# Changing a nanobody against the toxin RelE

The target is the bacterial addiction module toxin RelE: MAWTIDFDKKAKKEFASLEKSAQNQIDKFLLKLMKSVNPRQFGEALKGNMQSFWRYRVGDYRLICSIHDKVLIVVVLRVKHRKEVYKKNI

Starting nanobody, numbered sequentially: QVQLVESGGGSVQAGGSLRLSCAASGSIFSSASMAWFRQAPGKGREGVAVIRSEKGYADAVKGRFTISQDNAKNTLYLQMNSLKPEDTAMYYCAAVLSYRDPGSLFDASNYLYWGQGTQVTVSS

This is the structural model for those sequences.
């Protein structure tokens, strides 16, 4: 059983701005999600959402994903550095 | 694990054609960017053709090579026509799962998963 990994338009832009080492670290994590029976085991639900929206911690980065069980797709919606929330409050 | 296995290499005379195949394990094709690279003796690896949403080609092979994939068979192809001696190289299939900017897809350092290669030799 394998999950399809896809990227939302916003996540593509955020991912493209990362250093190559960070991109490679996240790539290895996404491979783990793709091969898993239960991609939810590696992260946590966002507040008030038990099924669709999930957050993963990959080093200093956070992935916000939507999980689509009927079609076996995980869509990466956002890729944020843990300090990025701090920058946006400027 | 991701496994990529190339086949279809060989020796041909200039002007000839070959079709390379790359069999991939798992469902990598539904998620990955895929590419063909080549390395001639004494030279670095160079990108030849890329595919994700759209196809892309190096200038040296435009109009002669065609990249394609069959997702049902988990196979990537490179059709090489009008072969020249300068096309002689080891040809590698490569993949990366995560998104990479289209302008960088010919850069070998962006690819994490590689086949062992298949030799193409073009004699004059």
């Amino acid at each position: 059983m394998a999950w399809t990994i896809d990227f939302d338009k916003k996540a593509k832009k955020e991912f493209a701005s990362l250093e190559k080492s960070a991109q490679n670290q996240i790539d290895k994590f996404l491979l783990k999600l793709m091969k898993s029976v239960n991609p939810r085991q590696f992260g946590e639900a966002l507040k008030g959402n038990m099924q669709s929206f999930w957050r993963y911690r990959v080093g200093d980065y956070r992935l916000i994903c939507s999980i689509h069980d009927k079609v076996l797709i995980v869509v990466v919606l956002r890729v944020k550095h843990r300090k990025e929330v701090y920058k946006k409050n400027i | 694990q991701v496994q990529l296995v190339e086949s279809g290499g060989g020796s041909v005379q200039a002007g000839g054609s070959l079709r390379l195949s790359c069999a991939a394990s798992g469902s990598i094709f539904s998620s990955a960017s895929m590419a063909w690279f080549r390395q001639a003796p004494g030279k670095g690896r160079e990108g030849v053709a890329v595919i994700r949403s759209e196809k892309g080609y190096a200038d040296a092979v435009k109009g002669r090579f065609t990249i394609s994939q069959d997702n049902a068979k988990n196979t990537l192809y490179l059709q090489m026509n009008s072969l020249k001696p300068e096309d002689t190289a080891m040809y590698y299939c490569a993949a990366v799962l995560s998104y990479r900017d289209p302008g960088s897809l010919f850069d070998a350092s962006n690819y994490l998963y590689w086949g062992q290669g298949t030799q193409v030799t073009v004699s004059s």

All structures and binding effects here are predicted by computation, not measured.

## S30Q+V96K+S98V

Q: True or false: S30Q+V96K+S98V changes predicted binding very little?

A: False; it deteriorates sharply, and no reliable complex emerges. In the starting design, binder S30 hydrogen-bonds to target T4, while binder V96 grazes target D27 and binder S98 hydrogen-bonds to it. Valine removes that hydroxyl and may crowd the site, though no single change can be blamed.

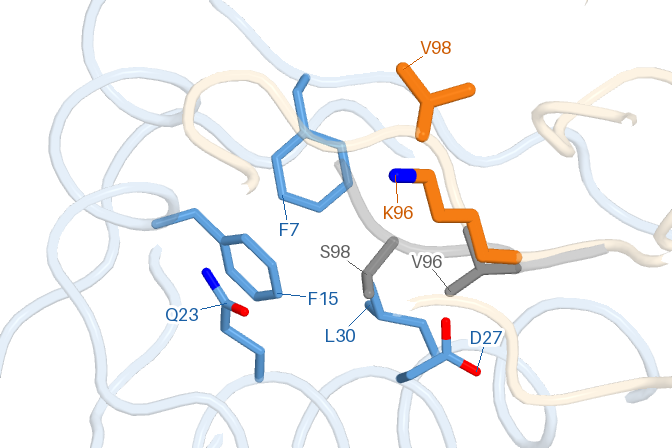
S98V and V96K on the earlier pose near target F15 and D27, with old side chains gray, new ones orange and target residues blue. These views use one predicted model apiece and draw its polar contacts as dashes; the text follows the consensus of the predictions, so the two can differ.

## I28F+S98G

Q: Assume I28F+S98G is introduced. Is binding predicted to drop?

A: No, it is predicted to rise, and this becomes the running best. Binder I28 only brushes target M34, whereas F28 rests against both L31 and M34. Binder G98 gives up serine's side-chain contacts but keeps the backbone hydrogen bond to target D27, which gains a salt bridge with binder R100. Fuller hydrophobic packing, extra room or both may help.

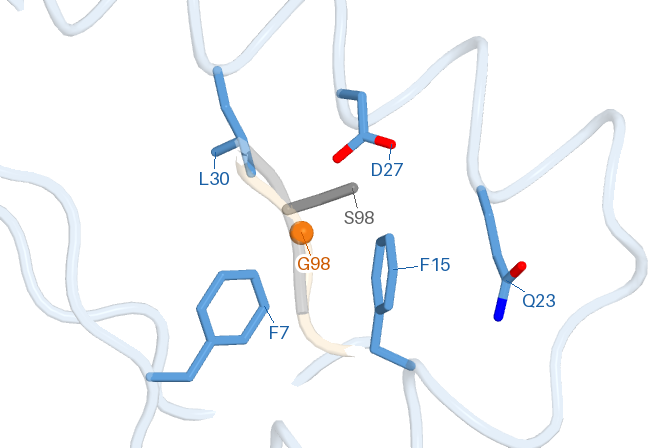
S98G near target F15 and D27.

## E54D+Y99F

Q: Can E54D+Y99F be regarded as beneficial for predicted binding?

A: No, it is inconsequential, and the running best stands. Binder position 54 makes no lasting contact either way. Binder F99 lies against target K12 and A16 as tyrosine does, suggesting that the hydroxyl is dispensable.

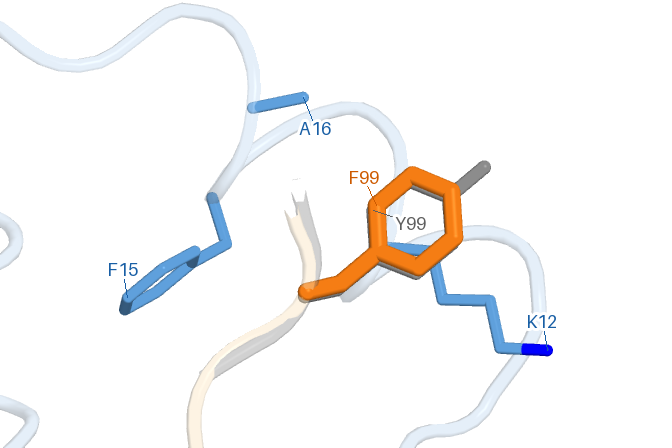
Y99F near target K12 and A16.

## G98S+Y99R

Q: Can you tell me if G98S+Y99R compromises predicted binding?

A: Yes, severely; the variant finds no convincing placement. The starting design accommodates serine at 98, so the likelier cause is replacing the ring beside target K12 with arginine, another positive charge.

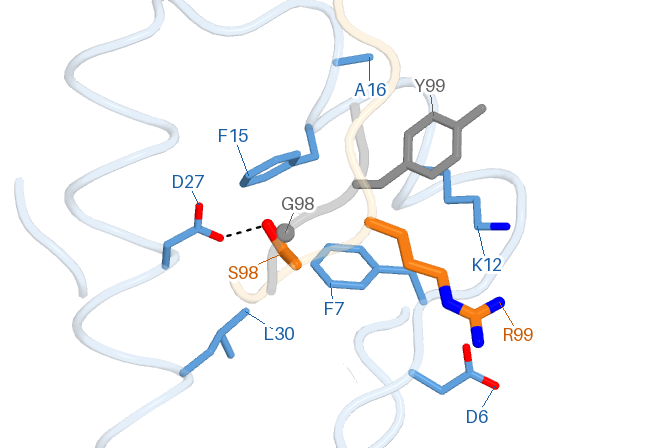
G98S and Y99R near target K12 and D27.

## S31R+L97Y+Y113F

Q: True or false: S31R+L97Y+Y113F leaves predicted binding close to the running best?

A: False; it falls steeply, with no dependable structure. Binder S31 normally hydrogen-bonds to the backbone of target I5, while binder L97 and Y113 meet target L31. The bulkier residues at 31 and 97 may not fit.

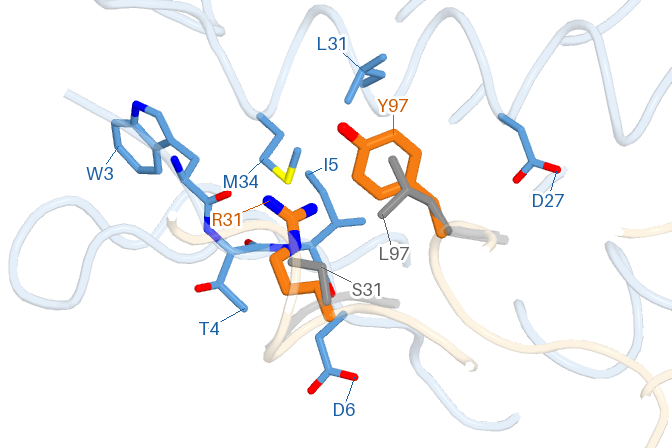
L97Y and S31R on the earlier pose near target I5 and L31.

## S53D+Y99F+L112T

Q: Suppose S53D+Y99F+L112T is introduced. Is binding expected to drop?

A: No, it is expected to rise, and all three changes carry forward. Binder position 53, previously without steady contact, forms a salt bridge with target K12, against which binder F99 still packs. Binder T112 largely loses leucine's contacts with target N24 and D27. The new charge pair is the likeliest benefit.

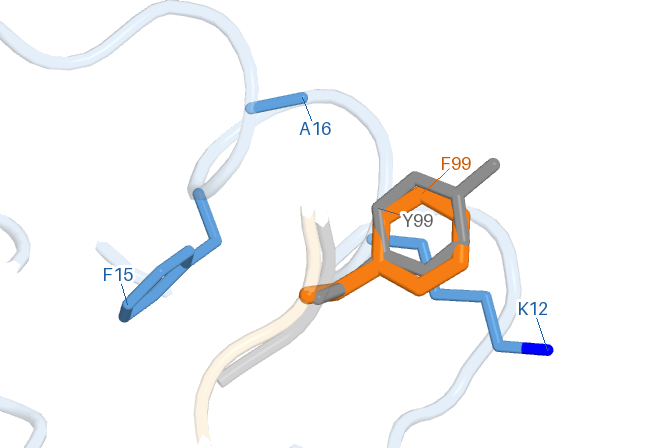
Y99F near target K12 and F15.

## R52K+S104A+Y113F

Q: Can R52K+S104A+Y113F be considered beneficial for engaging RelE?

A: Yes, it is predicted to help and becomes the running best. Binder F113 settles against target L31, which Y113 only skims in the preceding design, and binder F99 gains contact with target F7. Binder K52 and A104 make no steady contact. Better hydrophobic packing plausibly outweighs the hydrogen bonds lost to target N24 and K35.

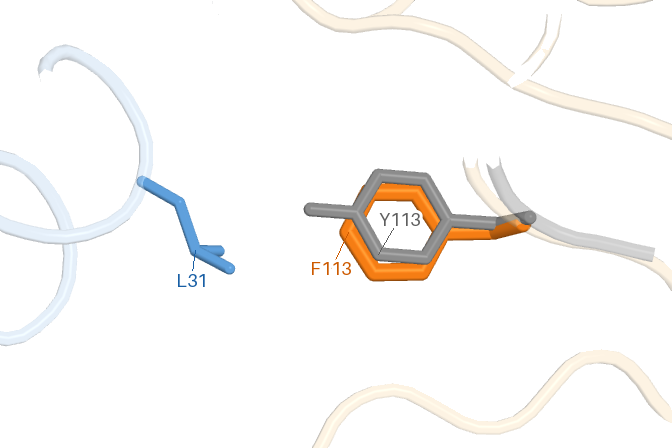
Y113F beside target L31.

## D53E+D107K+F113R

Q: Does D53E+D107K+F113R compromise predicted binding?

A: Yes, badly, leaving no credible complex. Binder D107 pairs with target K20, so lysine there probably turns attraction into repulsion. Arginine at 113 also puts a charge where a ring covers target L31.

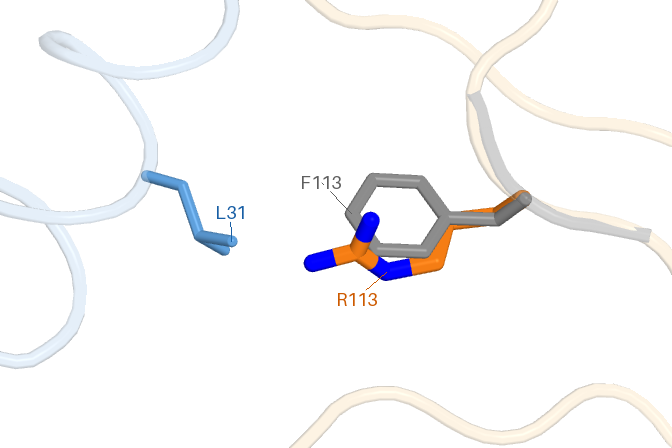
F113R on the earlier pose beside target L31.

## F28H+S30Y+G98R

Q: True or false: F28H+S30Y+G98R hardly alters predicted binding?

A: False; it worsens greatly, and the binder's position becomes uncertain. The backbone of binder G98 bonds to target D27, probably leaving little room for arginine. Histidine is also a more polar partner than phenylalanine for target M34.

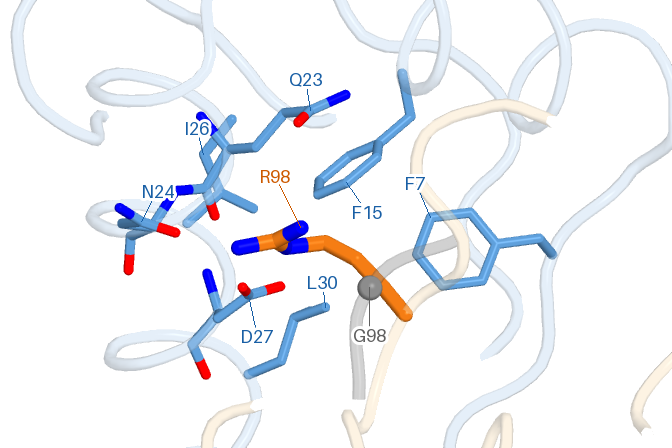
G98R on the earlier pose near target F15 and D27.

## F28R+N110Q

Q: Assume F28R+N110Q is made. Is binding predicted to fall?

A: Yes, a long way, with no trustworthy pose. Binder N110 only grazes target K20 and Q23, so suspicion falls mainly on losing the hydrophobic contact between binder F28 and target M34.

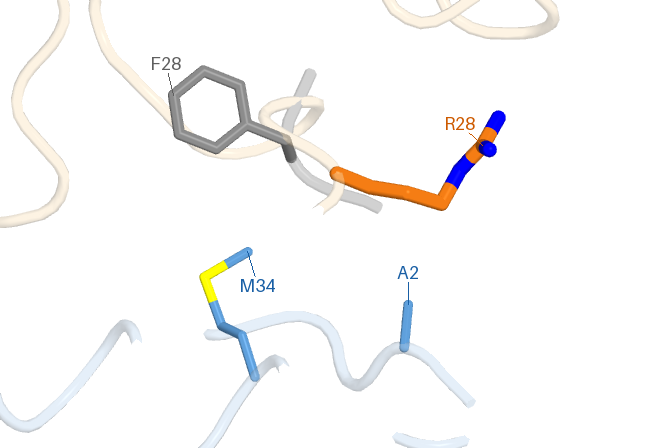
F28R near target A2 and M34.

## S31G+R100Y+F113Y

Q: Can S31G+R100Y+F113Y be counted as beneficial?

A: No, it is predicted to be highly detrimental, and no clear pose forms. Tyrosine cannot reproduce binder R100's salt bridge with target D27, and glycine removes the side chain that bonds to target I5. Either loss could matter.

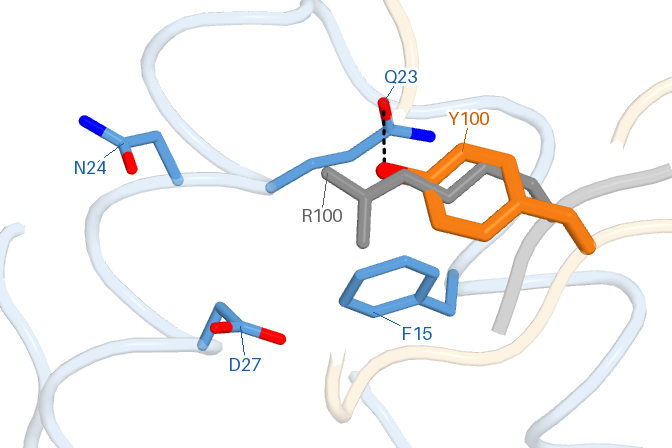
R100Y near target Q23 and D27.

## D107V+S109A+F113Y

Q: Can you tell me if D107V+S109A+F113Y compromises modelled binding?

A: Yes, heavily. Target K20 loses both its salt bridge with binder D107 and its hydrogen bond with binder S109. Binder Y113 still covers target L31, which points to the lost polar contacts as the cause.

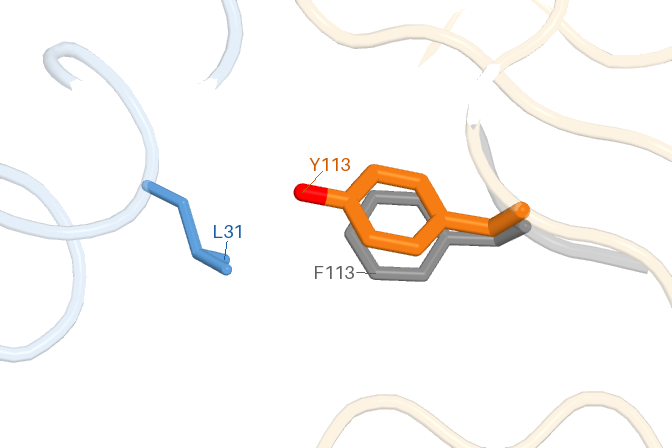
F113Y beside target L31.

## D53T+F99R

Q: True or false: D53T+F99R makes little difference to predicted binding?

A: False; it deteriorates sharply, without a reliable pose. The changes remove both partners of target K12, an acid and a ring, and introduce a positive charge. As with Y99R, repulsion is plausible.

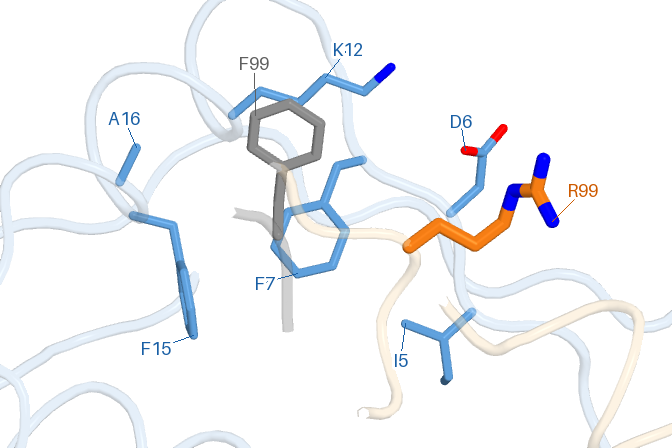
F99R on the earlier pose near target F7 and K12.

## S27G+L97P+S109A

Q: Suppose S27G+L97P+S109A is made. Does predicted binding drop?

A: Yes, steeply, and no convincing complex remains. Binder L97 nestles against target L30, L31 and M34; proline offers less reach and may distort the loop. The other changes remove side chains that contact target A2 and K20.

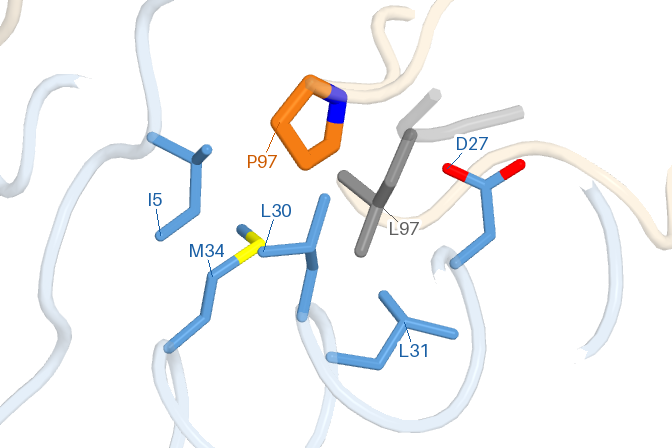
L97P near target L30, L31 and M34.

## F99W+S109G

Q: Can F99W+S109G be regarded as beneficial?

A: No, it is predicted to be detrimental. Binder W99 keeps the contacts with target F7 and K12 and adds A16, but binder G109 loses the hydrogen bond to target K20. That loss may dominate, though tryptophan could carry its own cost.

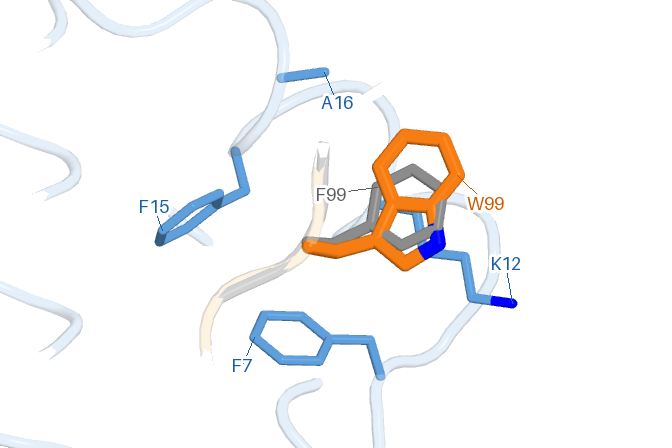
F99W near target F7, K12 and A16.

## S31E+L97F+T112I

Q: Does S31E+L97F+T112I compromise computed binding?

A: Yes, severely, with no settled placement. Glutamate may be too long to replace binder S31 against target I5, and phenylalanine too bulky for binder L97's site. This echoes S31R+L97Y+Y113F, but neither variant separates the two positions.

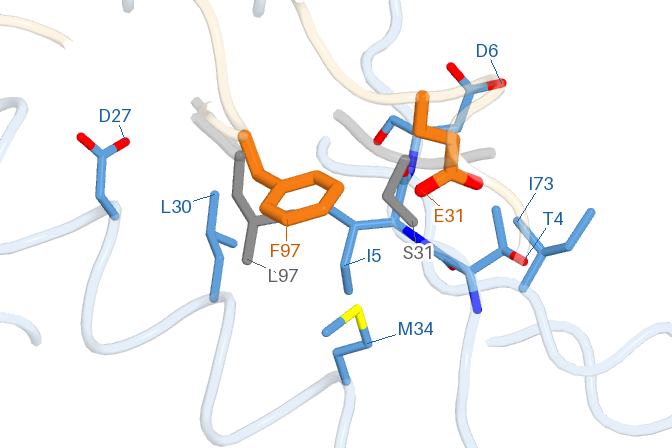
L97F and S31E on the earlier pose near target I5 and M34.

## G98S+R100N+N110R

Q: True or false: G98S+R100N+N110R changes predicted binding very little?

A: False; it weakens greatly. Binder S98 adds contacts with target F15 and D27, and binder R110 hydrogen-bonds to target Q23. However, two salt bridges disappear: binder R100 to target D27, and binder D53 to target K12. The new contacts apparently cannot compensate.

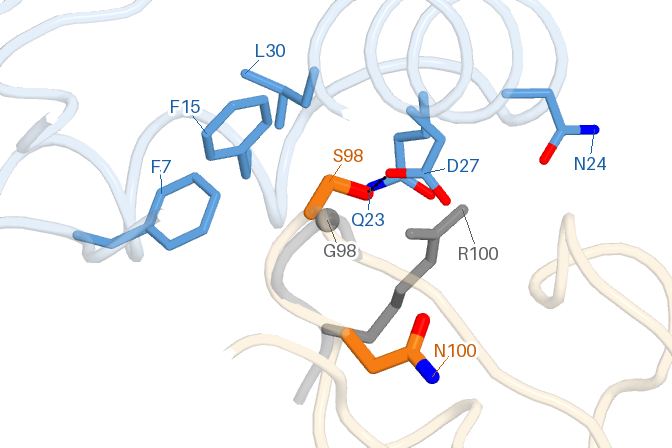
G98S and R100N near target F15, Q23 and D27.

## V96I+L97P+D101Y

Q: Assume V96I+L97P+D101Y is introduced. Is binding predicted to drop?

A: Yes, sharply, and no dependable structure results. Binder V96 and D101 make only glancing contacts, so the likeliest cause is again proline replacing the leucine against target L30, L31 and M34.

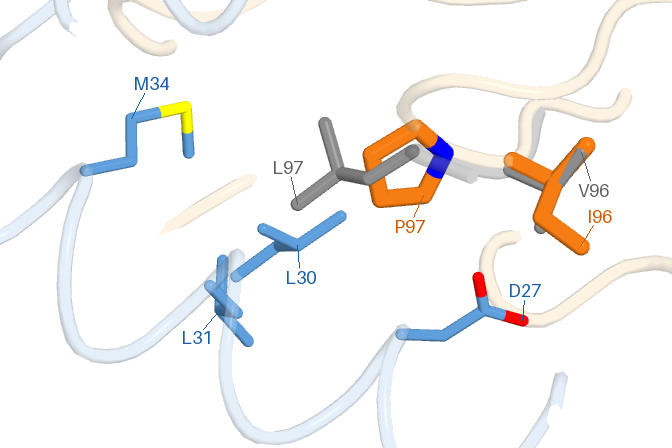
L97P and V96I on the earlier pose near target D27 and L31.

## What RelE wants from a binder

The overall best carries I28F+R52K+S53D+S98G+Y99F+S104A+L112T+Y113F and is predicted to bind far better than the start, with a confidently modelled interface.

Final sequence: QVQLVESGGGSVQAGGSLRLSCAASGSFFSSASMAWFRQAPGKGREGVAVIKDEKGYADAVKGRFTISQDNAKNTLYLQMNSLKPEDTAMYYCAAVLGFRDPGALFDASNYTFWGQGTQVTVSS

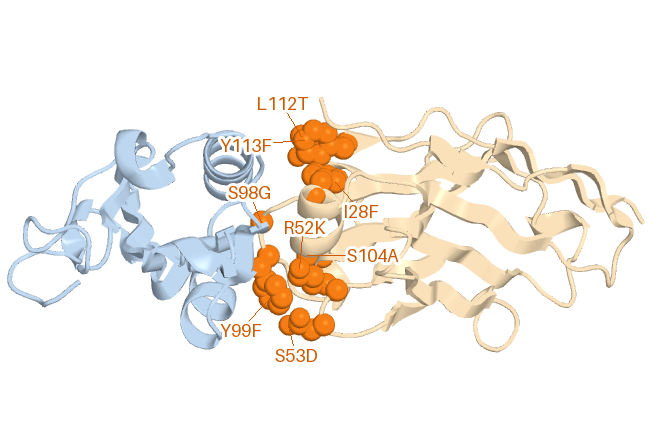
The final complex, with RelE pale blue, the binder pale orange and side chains that differ from the start as orange spheres.

The predictions favor hydrophobic side chains against target L30, L31 and M34, supplied by binder F28, L97 and F113, and phenylalanine or tyrosine at binder 99 beside target K12. They also favor three charge pairs: binder D53, R100 and D107 with target K12, D27 and K20, respectively. Small residues complete the fit, with binder S31 bonding to the backbone of target I5, binder G98 to target D27 and binder S109 to target K20.

They disfavor arginine at binder 28, 98, 99 or 113, proline or aromatic rings at 97, long charged side chains at 31, and removing the partners of target K20 or D27. Every variant combines changes, so these preferences at single positions remain inferences.